# Tuning a nanobody against a Brachyspira sulfurtransferase

Target, a sulfurtransferase from Brachyspira: MLKSLNVQEAADLIKSGNDIKLLDVRSKMEVNMTGAIEGSILIDLNDPKAENLVNGLDKSEKYLLYCATGARSEALANYMDRNGFNEIYYLIYAGHSQLAMALAK

Starting nanobody, numbered sequentially along the chain: EVQLVESGGGVVQPGGSLRLSCAASGFTGRISIGYWYRQAAGIERELIASIIGDSLISYVDSVKGRFTISRDNSENTMYLQMNSLRAEDTGLYYCTAVIVDEDGDPGSEKKYWGQGTLVTVSS

Here is the predicted structure of the unmutated complex.
């Protein structure tokens, strides 16, 4: 299952306690500047280790992907969906800053 | 200014091969995600291949086994090797890329499109 979420839907999913695994699909530089949402696994697509990290993820888990504007999250989410991942959500047309702000409310 | 320029299109017979190139310039760093789209006359543009990072590659079923996406990070160039071409492969081929400019502001992330290169498969 693959589904795009807006900011409110993503925040509600995180708050619901549904044991969602968070993937921050931003670069290390971006994360160093802002921090990541607590508990996020960093997947920097420009890092050569990114491919091994993605391929090592438990495909039966539930994932919520976010980046800066949604483009990287959408791409990786579609890749994961085509590669047997069970339940994938991604934040579209928004990113870390909007999601972090929504969670702080 | 970021630019993506496709080349390598042309006229080829069925069963033939072409290699498309997409040269990216106007930014600091690497392409994070590369795509190839195609558009046949009267049909919506379709995604046919993607490469995420260096090696997370996907194809649509209609091109799988015949087309190969690849990249050369030293030149910020993506390629589409097209083998065993068929008449239904005729169309305008676009590259796109998601780029995070290393010299840009935090969260600088944009998707860019090329202008397209025409591939005609005819006997």
């Amino acid at each position: 299952m693959l589904k795009s979420l807006n900011v409110q839907e993503a925040a509600d999913l995180i708050k619901s306690g549904n044991d969602i695994k968070l993937l921050d699909v931003r670069s290390k530089m971006e994360v160093n500047m802002t921090g990541a949402i607590e508990g996020s696994i960093l997947i920097d697509l420009n890092d050569p280790k990114a491919e091994n990290l993605v391929n090592g993820l438990d495909k039966s888990e539930k994932y919520l992907l976010y980046c800066a504007t949604g483009a990287r999250s959408e791409a990786l989410a579609n890749y994961m969906d085509r590669n047997g991942f069970n339940e994938i959500y991604y934040l579209i047309y928004a990113g870390h800053s909007q999601l972090a702000m929504a969670l702080a409310k | 200014e970021v630019q993506l320029v496709e080349s390598g299109g042309g006229v080829v017979q069925p069963g033939g091969s072409l290699r498309l190139s997409c040269a990216a310039s106007g930014f600091t760093g690497r392409i994070s995600i590369g795509y190839w789209y195609r558009q046949a006359a009267g049909i919506e543009r379709e995604l046919i291949a993607s490469i995420i990072g260096d090696s997370l590659i996907s194809y649509v079923d209609s091109v799988k086994g015949r087309f190969t996406i690849s990249r050369d990070n030293s030149e910020n160039t993506m390629y589409l090797q097209m083998n065993s071409l068929r008449a239904e492969d005729t169309g305008l081929y676009y590259c796109t890329a998601v780029i995070v400019d290393e010299d840009g502001d935090p969260g600088s992330e944009k998707k860019y499109w090329g202008q397209g290169t025409l591939v005609t498969v005819s006997s």

All structures and binding changes described here were predicted, not measured.

## Variant 1

Predicted binding verdict, p.Ile33Arg, p.Asp54Glu and p.Gly107Leu in the binder: greatly worsened relative to the starting template. The binder's Ile33 (CDR1) had rested against target Leu45, Arg72 and Ala75, while Asp54 (CDR2) and Gly107 (CDR3) made little or no contact. A positive charge beside target Arg72 was a plausible culprit, but the variant could not be placed reliably, and no change was isolated.

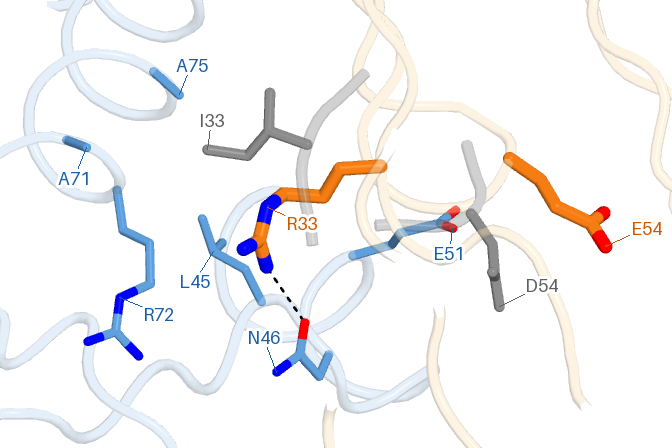
Binder changes p.Ile33Arg and p.Asp54Glu with target Leu45, Arg72 and Ala75; old side chains are gray, new ones orange and target residues blue. Here and below, any dashes link polar atoms that lie close in one sampled model; a bond that most other predictions lack is treated as absent in the text.

## Variant 2

In the presence of p.Tyr35Phe, p.Ser55Gly and p.Leu56Lys, predicted binding appeared sharply diminished. The binder's Leu56 (CDR2) had lain against target Glu51 and Tyr79, whereas Tyr35 (CDR1) and Ser55 (CDR2) only grazed the surface. Lysine may have put a charge where a nonpolar group was needed, though no dependable complex emerged to check this.

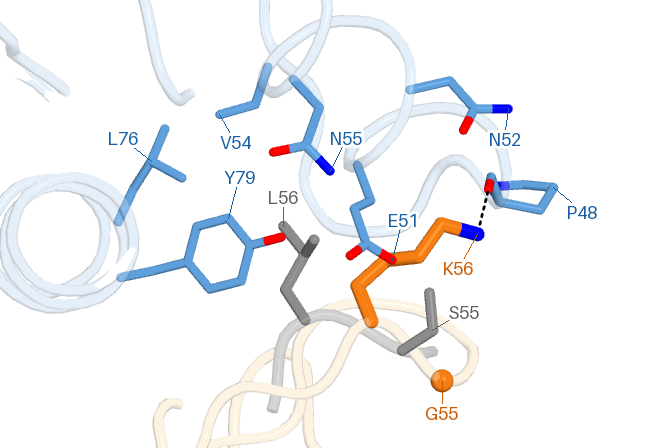
Binder changes p.Leu56Lys and p.Ser55Gly with target Glu51, Val54 and Tyr79.

## Variant 3

Our model estimated that p.Leu56Trp diminished binding. Tryptophan kept leucine's contacts with target Glu51 and Tyr79 and added the helical residues Ala50, Val54 and Leu76. However, binder Ile52 lost its contact with target Tyr79, suggesting that the rigid ring gained its reach at a neighbor's expense.

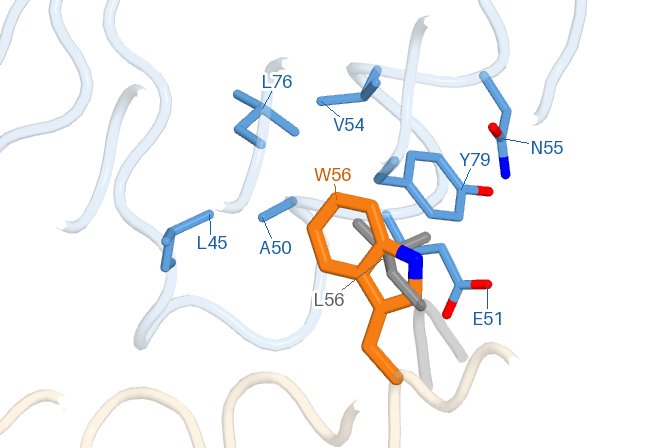
Binder change p.Leu56Trp with target Ala50, Glu51, Val54, Leu76 and Tyr79.

## Variant 4

Looking at p.Leu56Met, the predicted binding verdict was favorable, and this became the template. Like tryptophan, methionine extended beyond target Glu51 and Tyr79 to Ala50, Val54 and Leu76, but binder Ile52 kept its contacts. A slim, flexible side chain probably suited this largely nonpolar patch between helices better than a bulky ring did.

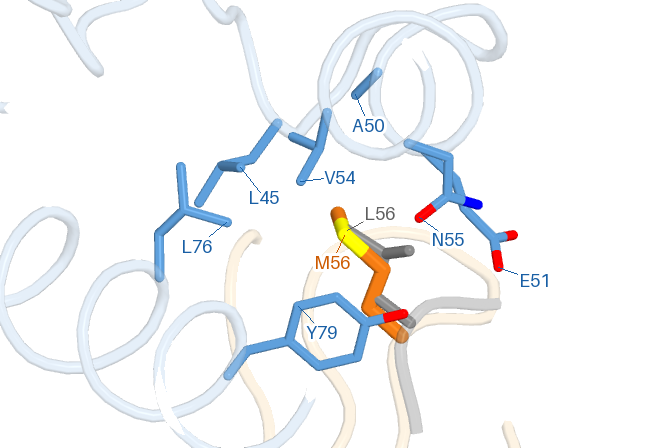
Binder change p.Leu56Met with target Ala50, Glu51, Val54, Leu76 and Tyr79.

## Variant 5

Scoring p.Glu109His suggested much poorer predicted binding. The binder's Glu109 (CDR3) had hydrogen-bonded to the backbone of target Thr69 and Arg72 and to the Thr69 side chain, and formed a salt bridge with Arg72. Histidine managed only hydrogen bonding and packing with Arg72, which also lost contact with binder Val100. Here a target loop runs into the start of a helix, an arrangement that often offers backbone NH groups to an anion, so the carboxylate was probably what was missed.

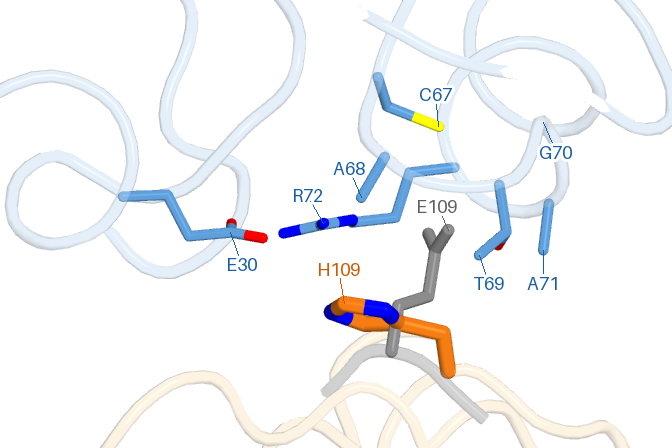
Binder change p.Glu109His with target Thr69, Gly70, Ala71 and Arg72.

## Variant 6

Computed binding verdict, p.Ser32Ala, p.Gly107Asn and p.Glu109Leu in the binder: greatly worsened. Leu109 still touched target Arg72 but could make none of glutamate's polar bonds. In CDR1, Ala32 gave up serine's hydrogen bond to target Asn46, and in CDR3, Asn107 found no lasting partner. Binder Met56, Val100 and Pro106 also lost packing, so the damage may have been shared.

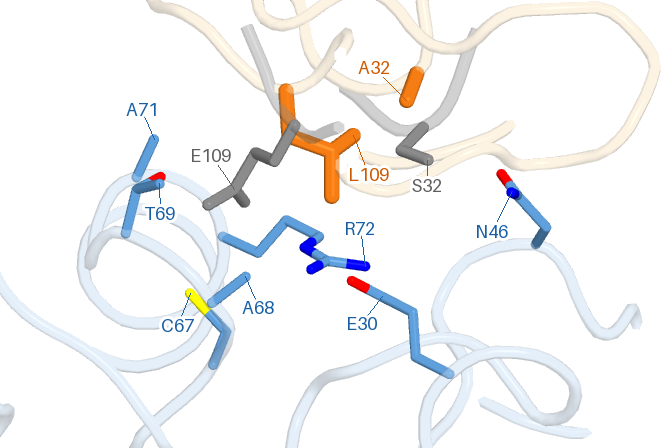
Binder changes p.Glu109Leu and p.Ser32Ala with target Asn46, Thr69 and Arg72.

## Variant 7

In the presence of p.Val100Leu, modelled binding appeared diminished. This CDR3 position traded its contact with target Arg72 for one with Glu30, and binder Glu109 no longer packed against target Ala71. The longer side chain may have disturbed the fit around the glutamate.

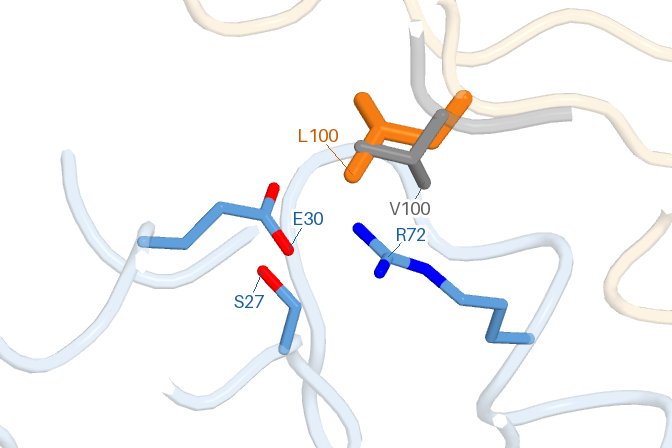
Binder change p.Val100Leu with target Ser27, Glu30 and Arg72.

## Variant 8

Our model estimated that p.Val98Leu, p.Pro106Ile and p.Gly107Asn, all in CDR3, together diminished binding. Binder positions 98 and 106 left target Ala71 and Met33, respectively, for Arg72, while Asn107 made no stable contact. The loop gained contacts with target Asn46, but binder Ile33, Ile52 and Met56 each lost some packing. Reshaping CDR3 apparently unsettled the other loops.

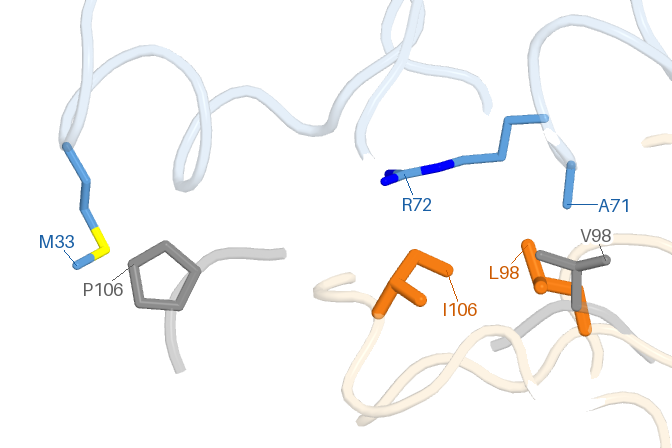
Binder changes p.Val98Leu and p.Pro106Ile with target Met33, Ala71 and Arg72.

## Variant 9

Looking at p.Arg30Asn, the predicted binding verdict was neutral, and the template kept arginine. The binder's Arg30 (CDR1) had packed against target Asn46 and hydrogen-bonded to its backbone, whereas asparagine only brushed that loop residue. The bond seemed to be worth little, as is common where water can take a partner's place.

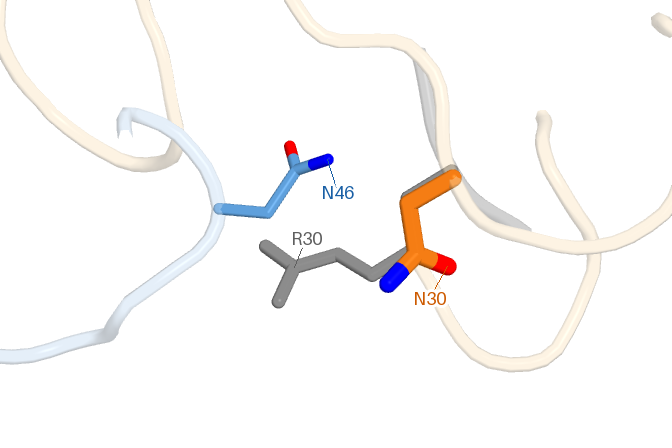
Binder change p.Arg30Asn with target Asn46.

## Variant 10

Scoring p.Ile31Thr suggested poorer predicted binding. Isoleucine at this CDR1 position had only skimmed target Asn46, and threonine made no persistent contact. Next door, binder Ser32 exchanged its hydrogen bond to target Asn46 for packing against Leu45, and binder Met56 lost target Leu76. Ile31 may therefore have helped indirectly, by holding its loop in shape.

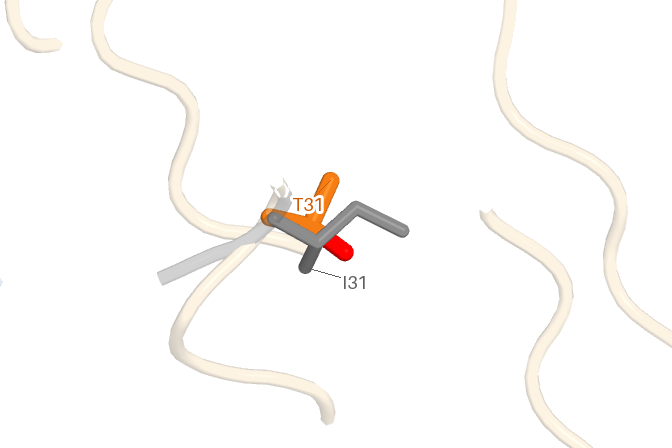
Binder change p.Ile31Thr, with no target residue near enough to draw.

## Variant 11

Predicted binding verdict, p.Ile33Val in the binder: improved. The change joined Met56 in the template. Isoleucine had touched target Leu45, Arg72 and Ala75, and valine kept only Ala75. Meanwhile, binder Glu109 gained packing against target Ala68 and a hydrogen bond to the Gly70 backbone. Trimming CDR1 may have let the glutamate settle further into its site.

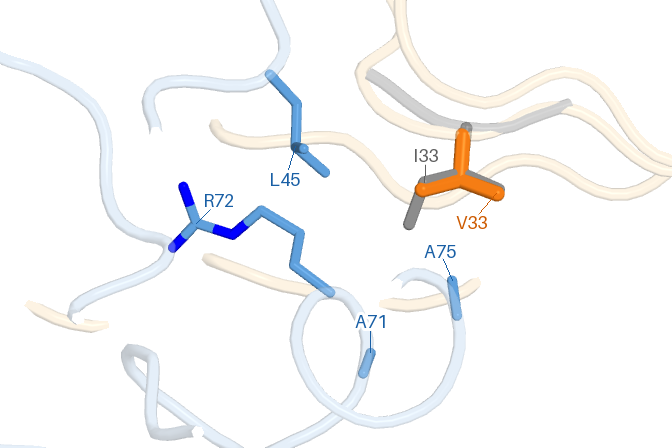
Binder change p.Ile33Val with target Leu45, Arg72 and Ala75.

## Variant 12

In the presence of p.Glu109Gln, predicted binding appeared greatly diminished. Glutamine touched and hydrogen-bonded to target Arg72, but lost the salt bridge, the backbone bonds and the contacts from Ala68 through Ala71. Because glutamine is nearly the same size as glutamate, this pointed to the charged carboxylate as the essential feature.

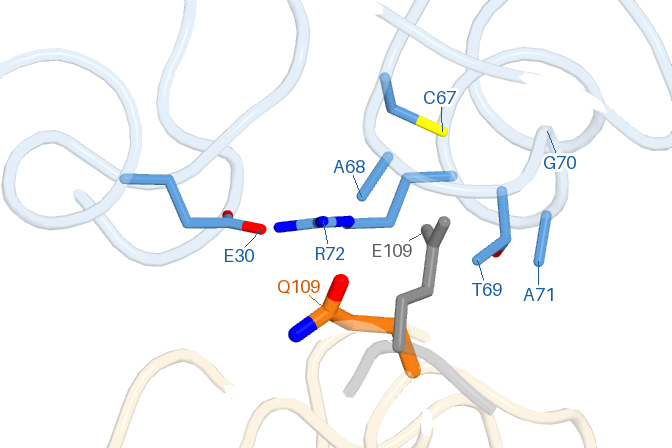
Binder change p.Glu109Gln with target Ala68 through Arg72.

## Variant 13

Our model estimated that p.Glu109Trp severely diminished binding. Of the glutamate's network, only packing against target Arg72 survived, and binder Ser32 and Met56 lost contacts too. A new salt bridge from binder Lys111 to target Glu74, and packing of binder Tyr35 against target Ala75, evidently did not compensate.

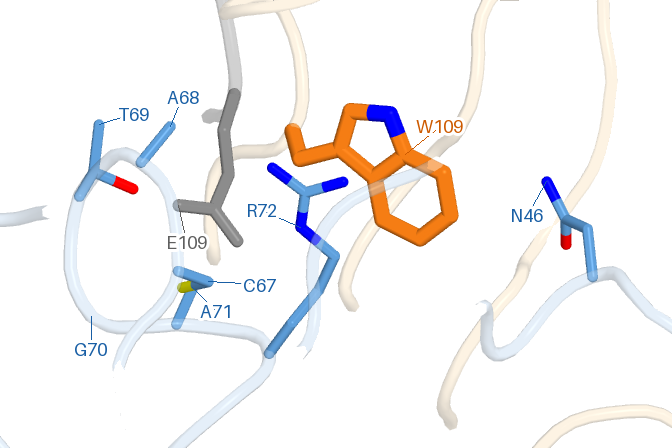
Binder change p.Glu109Trp with target Asn46 and Cys67 through Arg72.

## Variant 14

Looking at p.Val33Asp, p.Ser55Tyr and p.Glu109Leu, the computed binding verdict was strongly unfavorable. In the template, binder Val33 had sat against target Ala75, and binder Ser55 had hydrogen-bonded to target Glu51. No trustworthy bound arrangement was found, so the new contacts were unknown. Losing the glutamate probably hurt, and a charge at a nonpolar contact may have added to that.

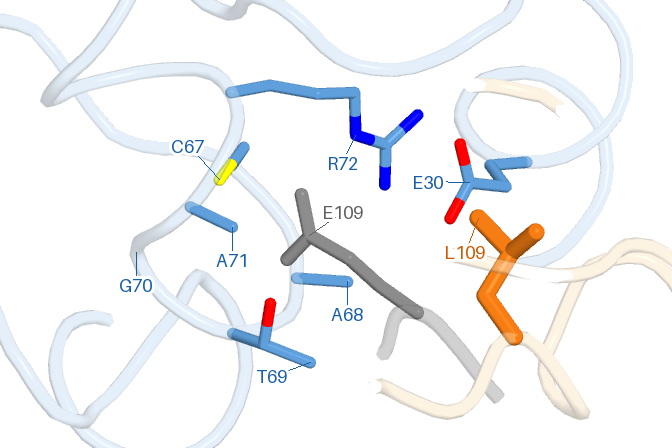
Binder change p.Glu109Leu with target Ala68 through Arg72.

## Variant 15

Scoring p.Ile52Val, p.Asp54Asn and p.Ser58Thr suggested better predicted binding, and all three CDR2 changes entered the template. Val52 kept target Leu45 and Ala75 and exchanged Tyr79 for Leu76. Asn54 shed a negative charge and remained peripheral, grazing target Leu45 as well as Pro48. Thr58 lay against target Arg82, as serine had. A snugger fit along the helix was plausible, but no single change could be credited.

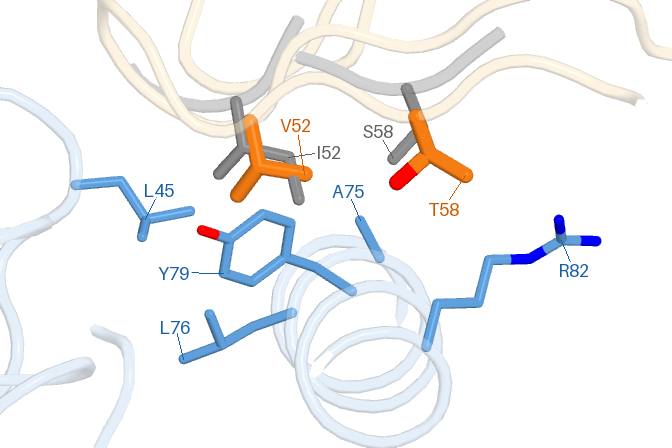
Binder changes p.Ile52Val and p.Ser58Thr with target Leu45, Ala75, Leu76, Tyr79 and Arg82.

## Variant 16

Modelled binding verdict, p.Ile31His, p.Gly107Met and p.Glu109Pro in the binder: greatly worsened. His31 stayed marginal beside target Asn46, and binder Met107 reached target Met33 while binder Pro106 lost it. Pro109 made only glancing contacts, and the loss of glutamate's hydrogen bonds and salt bridge was the likeliest cause.

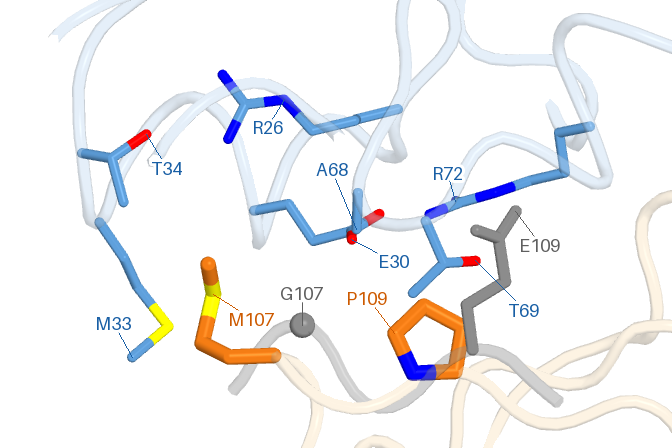
Binder changes p.Glu109Pro and p.Gly107Met with target Met33, Thr69 and Arg72.

## Variant 17

In the presence of p.Glu109Trp, now on the template with the revised CDR2, predicted binding again appeared greatly diminished. Tryptophan packed only against target Thr69, with no polar bonds, and binder Pro106 lost target Met33. The ring had a different partner than in variant 13, yet in neither setting did it replace the carboxylate.

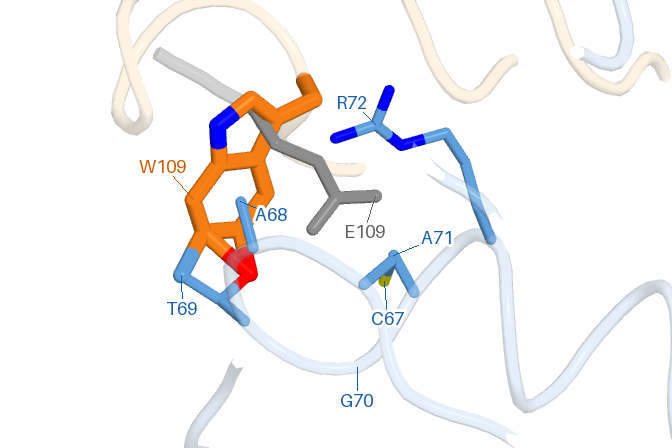
Binder change p.Glu109Trp with target Cys67 through Arg72.

## Variant 18

Our model estimated that p.Ser32Gly diminished binding. In this template, the CDR1 serine had leaned on target Arg72, whereas glycine merely brushed Asn46. Binder Glu109 also lost its hydrogen bond to the target Gly70 backbone. Removing the side chain may have loosened CDR1 and the support around the glutamate's site.

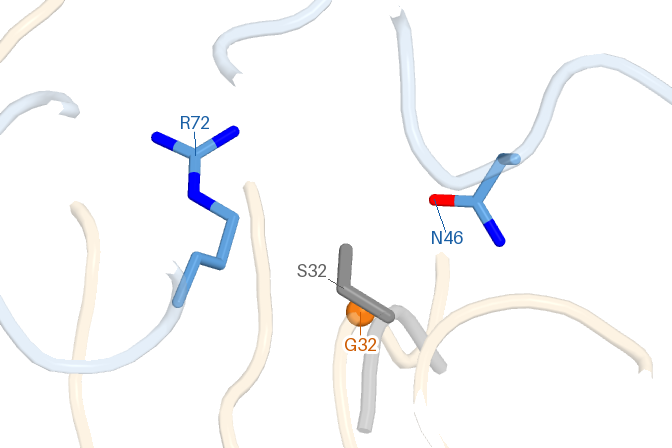
Binder change p.Ser32Gly with target Asn46 and Arg72.

## Variant 19

Looking at p.Ile57Met, p.Glu102Leu and p.Glu109Asn, the predicted binding verdict was unfavorable. Binder position 57 (CDR2) stayed in faint contact with target Tyr79, and position 102 (CDR3) largely let go of target Met29. Asn109 retained only packing against target Ala71, probably being too short and lacking the charge. The contacts did not explain why the setback was milder than with other replacements of Glu109.

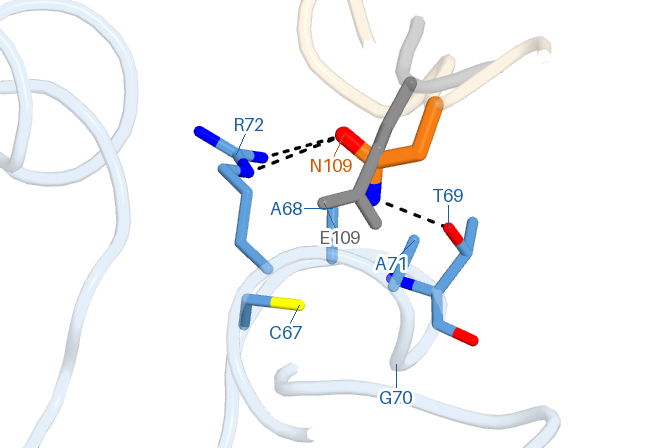
Binder change p.Glu109Asn with target Cys67 through Arg72.

## The final design and what this target wants

The best design was variant 15, carrying p.Ile33Val, p.Ile52Val, p.Asp54Asn, p.Leu56Met and p.Ser58Thr. It was predicted to bind far better than the starting nanobody, with a confidently modelled interface.

Final sequence: EVQLVESGGGVVQPGGSLRLSCAASGFTGRISVGYWYRQAAGIERELIASIVGNSMITYVDSVKGRFTISRDNSENTMYLQMNSLRAEDTGLYYCTAVIVDEDGDPGSEKKYWGQGTLVTVSS

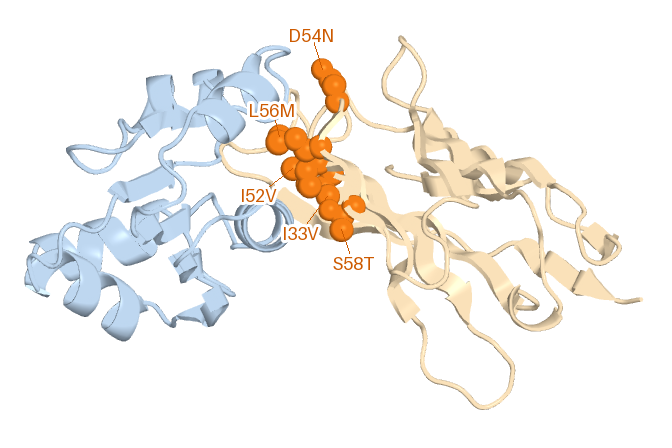
The whole final complex, with the target pale blue, the binder pale orange and side chains that differ from the start as orange spheres.

Above all, the predictions favored glutamate at binder position 109, hydrogen-bonded to the backbone of target Thr69, Gly70 and Arg72 and paired with the charge of Arg72. Every variant that replaced it fared worse, even with the closely related glutamine. Around that anchor, they favored keeping the binder's compact Ser32, Val98 and Val100 against target Ala71 and Arg72, Pro106 against target Met33, and Ile31 as a likely loop support. Positions 98 and 106 were only tested together.

On the target patch around Val54, Leu76 and Tyr79, the predictions favored a flexible, nonpolar methionine at binder position 56 over leucine or tryptophan. Beside target Ala75, they preferred valine to isoleucine at binder position 33, while Val52, Asn54 and Thr58 were supported only as a set. Binder Ser55 and the Tyr59 backbone added hydrogen bonds to target Glu51 and Arg82, respectively.

The predictions argued against enlarging the CDR3 valines, reducing Ser32 to glycine and, on evidence from combined changes only, placing charges at binder positions 33 or 56. More contact at one position was not enough: side chains generally did best when they also left their neighbors well seated.